User: A lone tryptophan lies among histidines and acidic residues on the strands of my target, a HicB-like antitoxin domain-containing protein from the Bacteroidota/Chlorobiota group. How does my nanobody meet this site?

Target: MQNMFTFKIEPDEGEFHSWIPELPGCHTHGKTVAEAMQNLKDAMRLYLEVELEKNIAEQALEFVA

Starting nanobody: QVQLVETGGGLVQAGGSLRLSCAASGRISSIRRFAWFRQAPGTEREFVALIIGGGSPHYADSVKGRFVISRDNDKNMAYLQMNSLKSEDTAIYYCGASVRRSRGPLIIEEALDYWGQGTQVTVSS

Co-folded model of the target and the binder:
């Protein structure tokens, strides 16, 4: 399965900041690289689930209206 | 424990510039990150920019190249320089800040512990 998102990470004052540039506001952090990357995967999943639910609801409203 | 106050909003013509300031007071030594969000009437609040503790800035695509976030740790200020303003930039702009302690895998909006009351930016065409 091909992933179209870019996972980025940088050090930040004794911990790590991680983000996905293609998803505005999908930024998180962790005390280690492994934690910051795991947190980012979890944040991405939640972000995409919310965005999908919004898109489905808006399309359903357009068809009913 | 932390209060954030935004200033610098106002009315400006399209193509113009404004500089927003976010002043932090209280127990400010715990602040790690500052972010700017904005909300126009009838829309959800959207991410604009983030500056992390080490100073790296991050932007939404809609403002990249036009807005510059910065911070002054000695004064506990965050700034948003907004250039080449468009009518779609009209919104209430909110400053947010987070502390060092993580609350799990949160996106930035949910990770901000403190929010200001907002400052209005209106861009006339």
């Amino acid at each position: 399965m091909q992933n179209m998102f870019t996972f980025k990470i940088e050090p930040d004052e004794g911990e790590f900041h991680s983000w996905i540039p293609e998803l505005p506001g999908c930024h998180t952090h962790g005390k280690t690289v492994a934690e910051a990357m795991q947190n980012l995967k979890d944040a991405m999943r939640l972000y995409l689930e919310v965005e999908l639910e919004k898109n489905i609801a808006e399309q359903a409203l357009e068809f009913v209206a | 424990q932390v209060q954030l106050v935004e200033t610098g909003g106002g009315l400006v013509q399209a193509g113009g510039s404004l500089r927003l300031s976010c002043a932090a007071s209280g127990r400010i030594s715990s602040i790690r990150r500052f972010a700017w969000f904005r909300q126009a009437p009838g829309t959800e609040r959207e991410f604009v920019a983030l500056i992390i503790g080490g100073g790296s800035p991050h932007y939404a695509d809609s403002v990249k190249g036009r807005f510059v976030i910065s911070r002054d740790n000695d004064k506990n200020m965050a700034y948003l320089q907004m250039n080449s303003l468009k009518s779609e930039d009209t919104a209430i702009y909110y400053c947010g800040a987070s502390v060092r302690r993580s609350r799990g895998p949160l996106i930035i909006e949910e990770a901000l512990d403190y929010w200001g009351q907002g400052t209005q930016v209106t861009v006339s065409s």

Model: All structures and binding effects here are computed predictions, not laboratory measurements. Numbering runs sequentially along each chain.

The binder's CDR2 rests His58 against that tryptophan, Trp19, and target His17 and His27. In CDR1, Arg32 pairs with target Asp12 and Glu15, while the CDR3 backbone hydrogen-bonds to target Gly25, His27 and Thr28.

User: What comes of swapping the binder's isoleucine 52 to leucine and glycine 53 to arginine in CDR2, with serine 98 to alanine in CDR3?

Model: This step ranks higher and becomes the reference, the design to beat. Leu52 keeps the contacts with target Glu10, Asp12 and His17. Arg53 lies against target Glu13, replacing glycine's backbone bond to Asp12, and position 98 has no steady partner either way. Target Asp12 trades its salt bridge from binder Arg32 to Arg33. Added positive charge plausibly suits this acidic patch, though no swap is isolated.

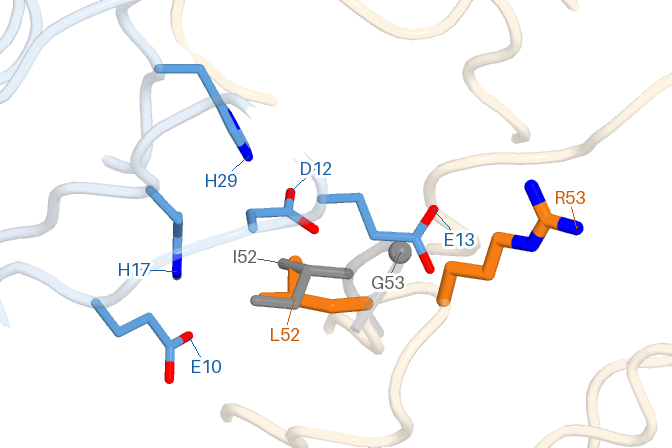
Isoleucine 52 to leucine and glycine 53 to arginine near target Glu10, Asp12, Glu13 and His17, with old side chains gray, new ones orange and target residues blue. Here and below, any dashes link polar atoms that lie close in one sampled model; some don't hold up in repeat predictions, and the text doesn't count them.

User: And arginine 53 to glycine, serine 56 to valine and proline 105 to phenylalanine?

Model: Predicted affinity decreases sharply, and the binder cannot be reliably placed. Valine lacks the hydroxyl that bonds to target Glu10, glycine has no side chain for Glu13, and phenylalanine may fit poorly where CDR3's proline meets the target helix.

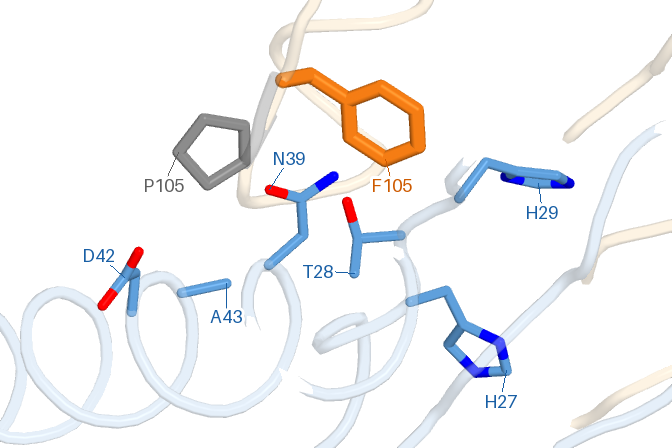
Proline 105 to phenylalanine, laid onto the earlier pose, near target Asn39, Asp42 and Ala43.

User: What about arginine 33 to glycine with leucine 106 to lysine?

Model: The pair ranks far lower, leaving the binding mode uncertain. In the reference, Arg33 bridges to target Asp12 and Glu15, so losing its charge is a likely cause. Position 106 holds target Thr28 through its backbone, which lysine could also do.

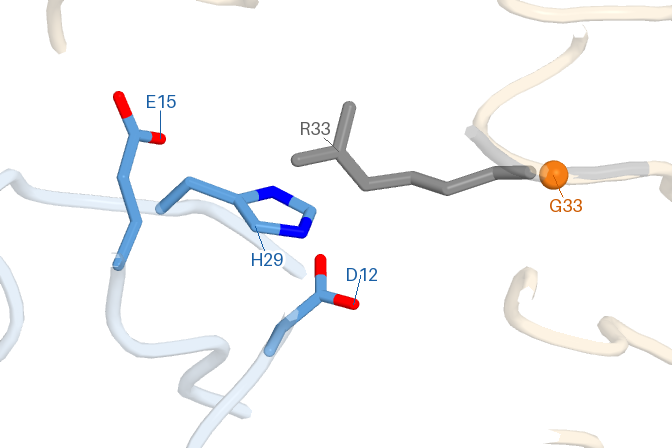
Arginine 33 to glycine beside target Asp12, Glu15 and His29.

User: How do arginine 53 to lysine and serine 102 to proline fare?

Model: They are predicted to boost binding, and both enter the reference. Lys53 keeps a positive side chain against target Glu13. In CDR3, Pro102 still touches target His29 but loses serine's backbone bond to Glu15, while neighbouring Arg101 gains a bond to the target's Glu13 backbone. Proline may steady a useful loop shape.

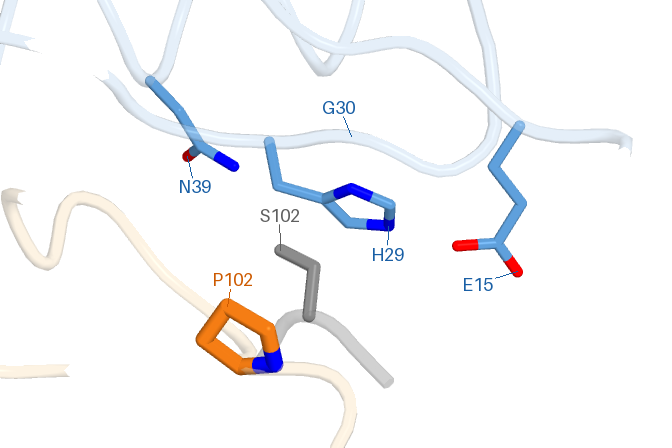
Serine 102 to proline near target Glu15 and His29.

User: Proline 105 to threonine and isoleucine 107 to leucine, both in CDR3?

Model: That step ranks lower. Proline fits against target Asn39, Asp42 and Ala43, whereas threonine retains only Asp42. Leu107 keeps target Cys26 and adds Ala43, apparently without compensating.

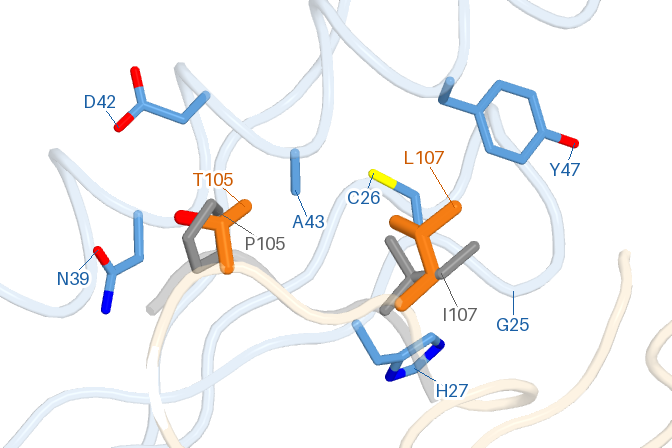
Proline 105 to threonine and isoleucine 107 to leucine near target Cys26, Asn39, Asp42 and Ala43.

User: What happens with arginine 101 to asparagine, glycine 104 to histidine and isoleucine 108 to serine?

Model: These are predicted to diminish binding greatly, and no trustworthy arrangement emerges. The reference has Arg101 paired with target Glu15, Gly104 grazing Thr28, His29 and Asn39, and Ile108 covering Gly25 and His27. Crowding at 104 or lost hydrophobic bulk at 108 could be responsible.

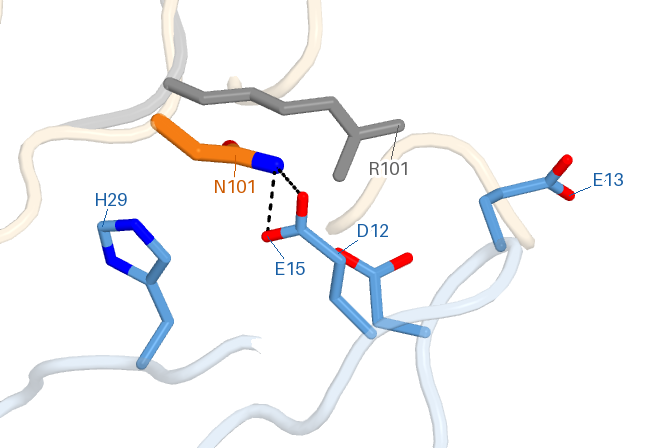
Arginine 101 to asparagine near target Glu13, Glu15 and His29.

User: Suppose the swaps are serine 56 to alanine, arginine 101 to serine and isoleucine 108 to leucine.

Model: The design ranks far below the reference. Ala56 loses the hydrogen bond to target Glu10 and scarcely reaches it. Ser101 exchanges the salt bridge with target Glu15 for a hydrogen bond and touches His29. Leu108 bonds to the backbone of target Gly25 and His27 but lacks isoleucine's close packing. Any of these changes may contribute.

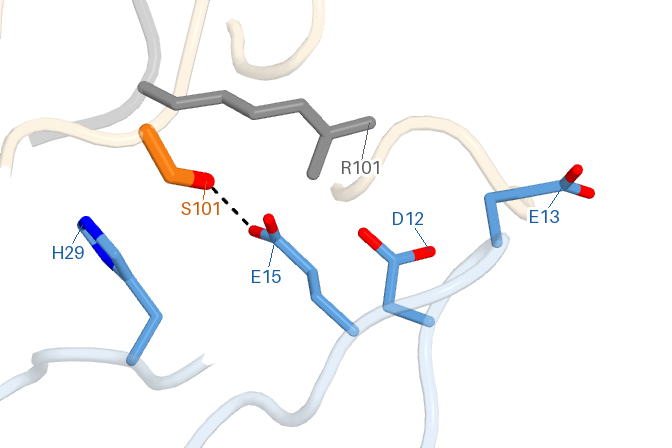
Arginine 101 to serine beside target Glu13, Glu15 and His29.

User: And leucine 52 to isoleucine with isoleucine 107 to leucine?

Model: Predicted affinity decreases. Ile52 loses touch with target Asp12, while Leu107 extends beyond target Cys26 to Ala43 and Tyr47. Branching position may matter even between isomers, and wider contact need not mean a better fit.

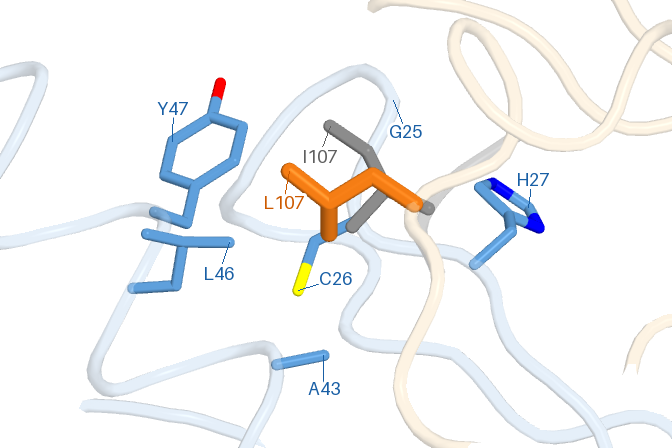
Isoleucine 107 to leucine among target Cys26, Ala43 and Tyr47.

User: What of arginine 33 to serine, leucine 50 to alanine and glycine 104 to asparagine?

Model: This ranks much lower, without a dependable pose. Serine cannot reproduce the salt bridge to target Asp12, alanine offers target His27 less surface, and asparagine adds bulk where glycine skims the target. Their separate effects are unresolved.

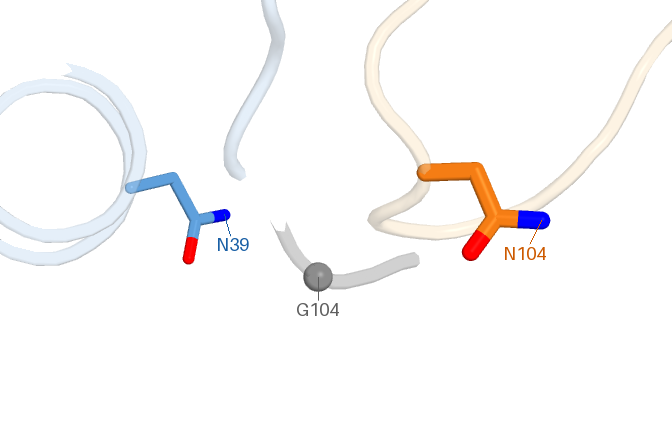
Glycine 104 to asparagine, overlaid on the earlier pose, beside target Asn39.

User: Glycine 104 to tyrosine and isoleucine 108 to phenylalanine?

Model: A large decrease in predicted affinity follows, and the binder's placement is doubtful. Aromatic rings may be too bulky where CDR3 runs close to the target, disturbing the backbone pairing between binder position 108 and target His27.

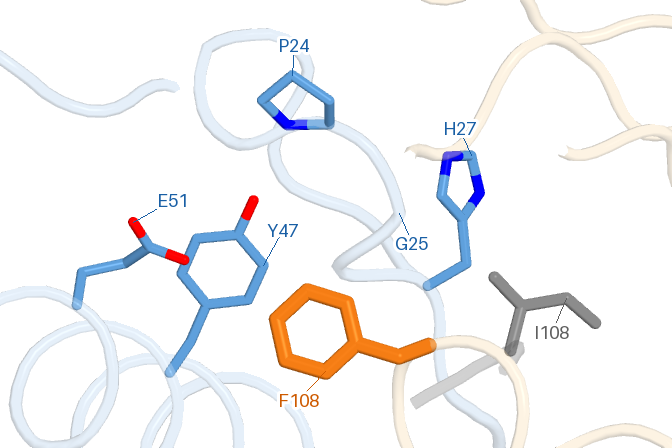
Isoleucine 108 to phenylalanine, laid onto the earlier pose, near target Gly25, His27 and Tyr47.

User: How about lysine 53 to serine and proline 105 to lysine?

Model: Together they are predicted to diminish binding substantially. Ser53 hydrogen-bonds to target Glu13, and Lys105 forms a salt bridge with target Asp42 while giving up Ala43. Binder Ile108 also stops packing against target His27. The new polar contacts may not repay the loss of proline's rigidity or the charge at 53.

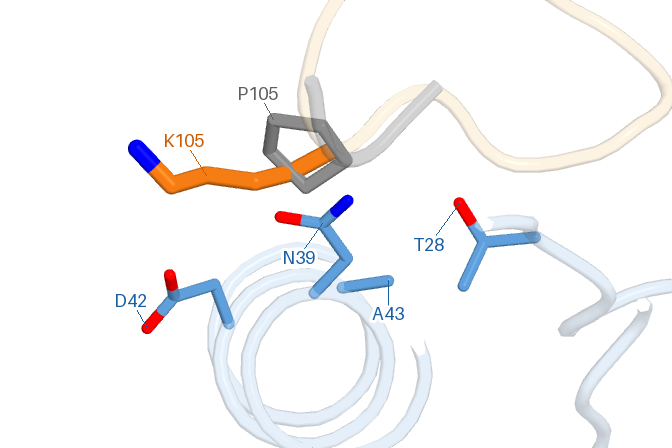
Proline 105 to lysine beside target Asn39, Asp42 and Ala43.

User: What do leucine 52 to histidine, proline 57 to alanine and leucine 106 to tyrosine do?

Model: They rank far lower and yield no convincing complex. Histidine may fit badly in leucine's place against target Glu10, Asp12 and His17. Binder Pro57 has no steady partner and Leu106 bonds through its backbone, so contacts say little about those swaps.

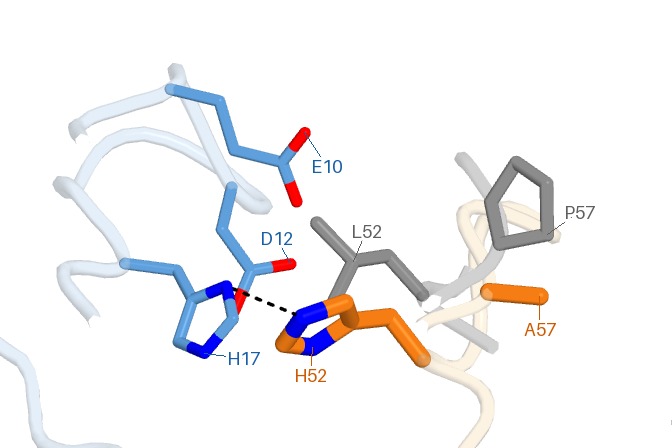
Leucine 52 to histidine and proline 57 to alanine, with target Glu10, Asp12 and His17.

User: And arginine 101 to methionine with leucine 106 to lysine?

Model: Predicted affinity increases, making this the reference. Met101 gives up arginine's bonds to target Glu13 and Glu15 and settles against His29, whose ring can suit a flexible nonpolar chain. Binder Arg32 picks up a salt bridge to Glu15, perhaps covering the loss. Lys106 preserves the backbone bond to target Thr28, which suggests that its earlier poor showing owes more to removing binder Arg33.

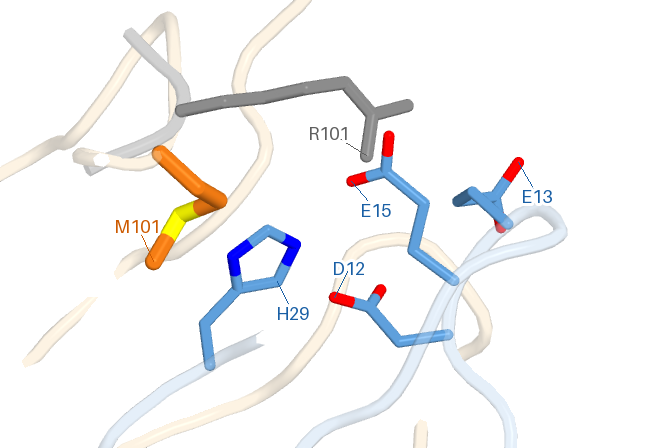
Arginine 101 to methionine near target Glu13, Glu15 and His29.

User: Leucine 50 to proline, serine 56 to histidine and glycine 104 to methionine?

Model: The step ranks far lower, with no reliable geometry to inspect. Proline could distort the binder strand facing target His27, histidine replaces the small hydroxyl partner of target Glu10, and methionine may crowd target Thr28 and Asn39.

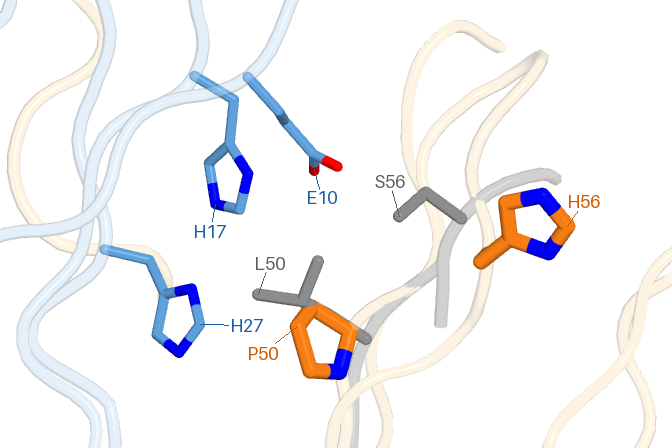
Serine 56 to histidine and leucine 50 to proline, overlaid on the earlier pose, near target Glu10, His17 and His27.

User: What about leucine 52 to arginine and histidine 58 to tyrosine?

Model: Binding is predicted to diminish steeply. Arg52 forms salt bridges with target Glu10 and Asp12, but binder Arg32 loses its bridges to Asp12 and Glu15, and Ser56 its bond to Glu10. Tyr58 keeps target Glu10, Trp19 and His27 yet loses His17. The added arginine may compete for acids that already have partners.

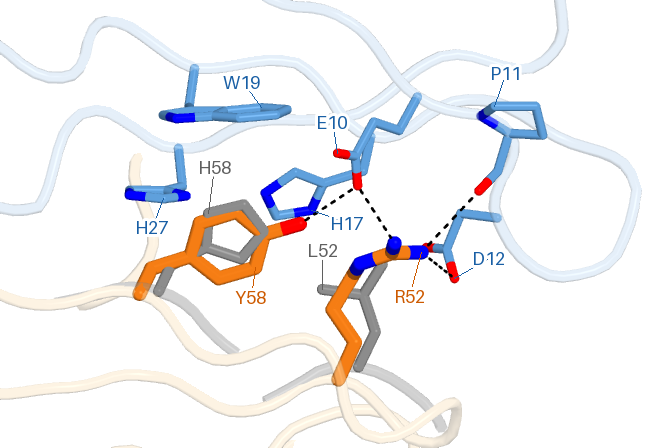
Leucine 52 to arginine and histidine 58 to tyrosine among target Glu10, Asp12, His17 and Trp19.

User: And lysine 53 to arginine with arginine 103 to histidine?

Model: Predicted affinity is essentially unchanged, so the reference stands. Arg53 adds a salt bridge to target Glu13. In CDR3, His103 loses both arginine's bridge to target Glu35 and its closeness to the like-charged Lys31. These effects may cancel.

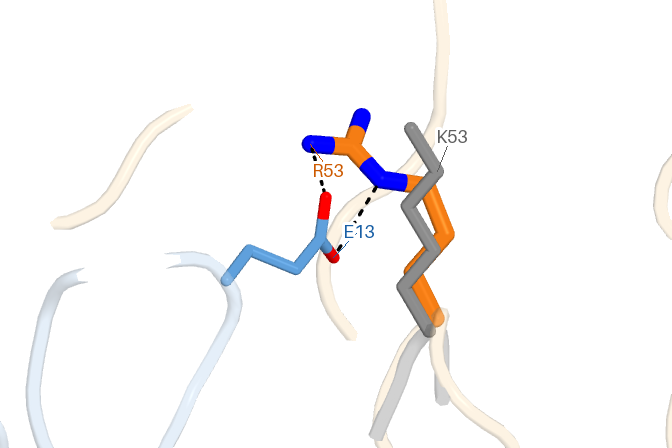
Lysine 53 to arginine beside target Glu13.

User: Which design ranks highest overall?

Model: The current reference, far above the start. It carries isoleucine 52 to leucine, glycine 53 to lysine, serine 98 to alanine, arginine 101 to methionine, serine 102 to proline and leucine 106 to lysine, and its interface is confidently predicted.

Final nanobody: QVQLVETGGGLVQAGGSLRLSCAASGRISSIRRFAWFRQAPGTEREFVALILKGGSPHYADSVKGRFVISRDNDKNMAYLQMNSLKSEDTAIYYCGAAVRMPRGPKIIEEALDYWGQGTQVTVSS

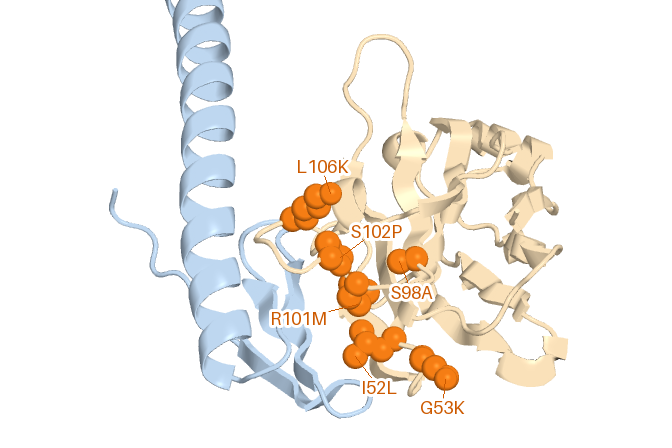
The whole final complex, with the target pale blue, the binder pale orange and side chains that differ from the start as orange spheres.

User: So what does this target want from a binder?

Model: The predictions favor positive side chains at binder positions 32, 33 and 53, facing target Asp12, Glu13 and Glu15. They favor leucines at 50 and 52, a small hydroxyl at 56 for target Glu10, and histidine at 58 against target His17, Trp19 and His27.

In CDR3, they favor methionine at 101 against target His29, prolines at 102 and 105, glycine at 104, and isoleucines at 107 and 108, with backbone bonds from 106 and 108 to target Thr28 and His27.

Because the swaps come in groups, each preference is an inference. The pattern argues against removing binder Arg33, enlarging Gly104, replacing Ser56, Pro105 or Ile108, or adding salt bridges at the expense of existing contacts.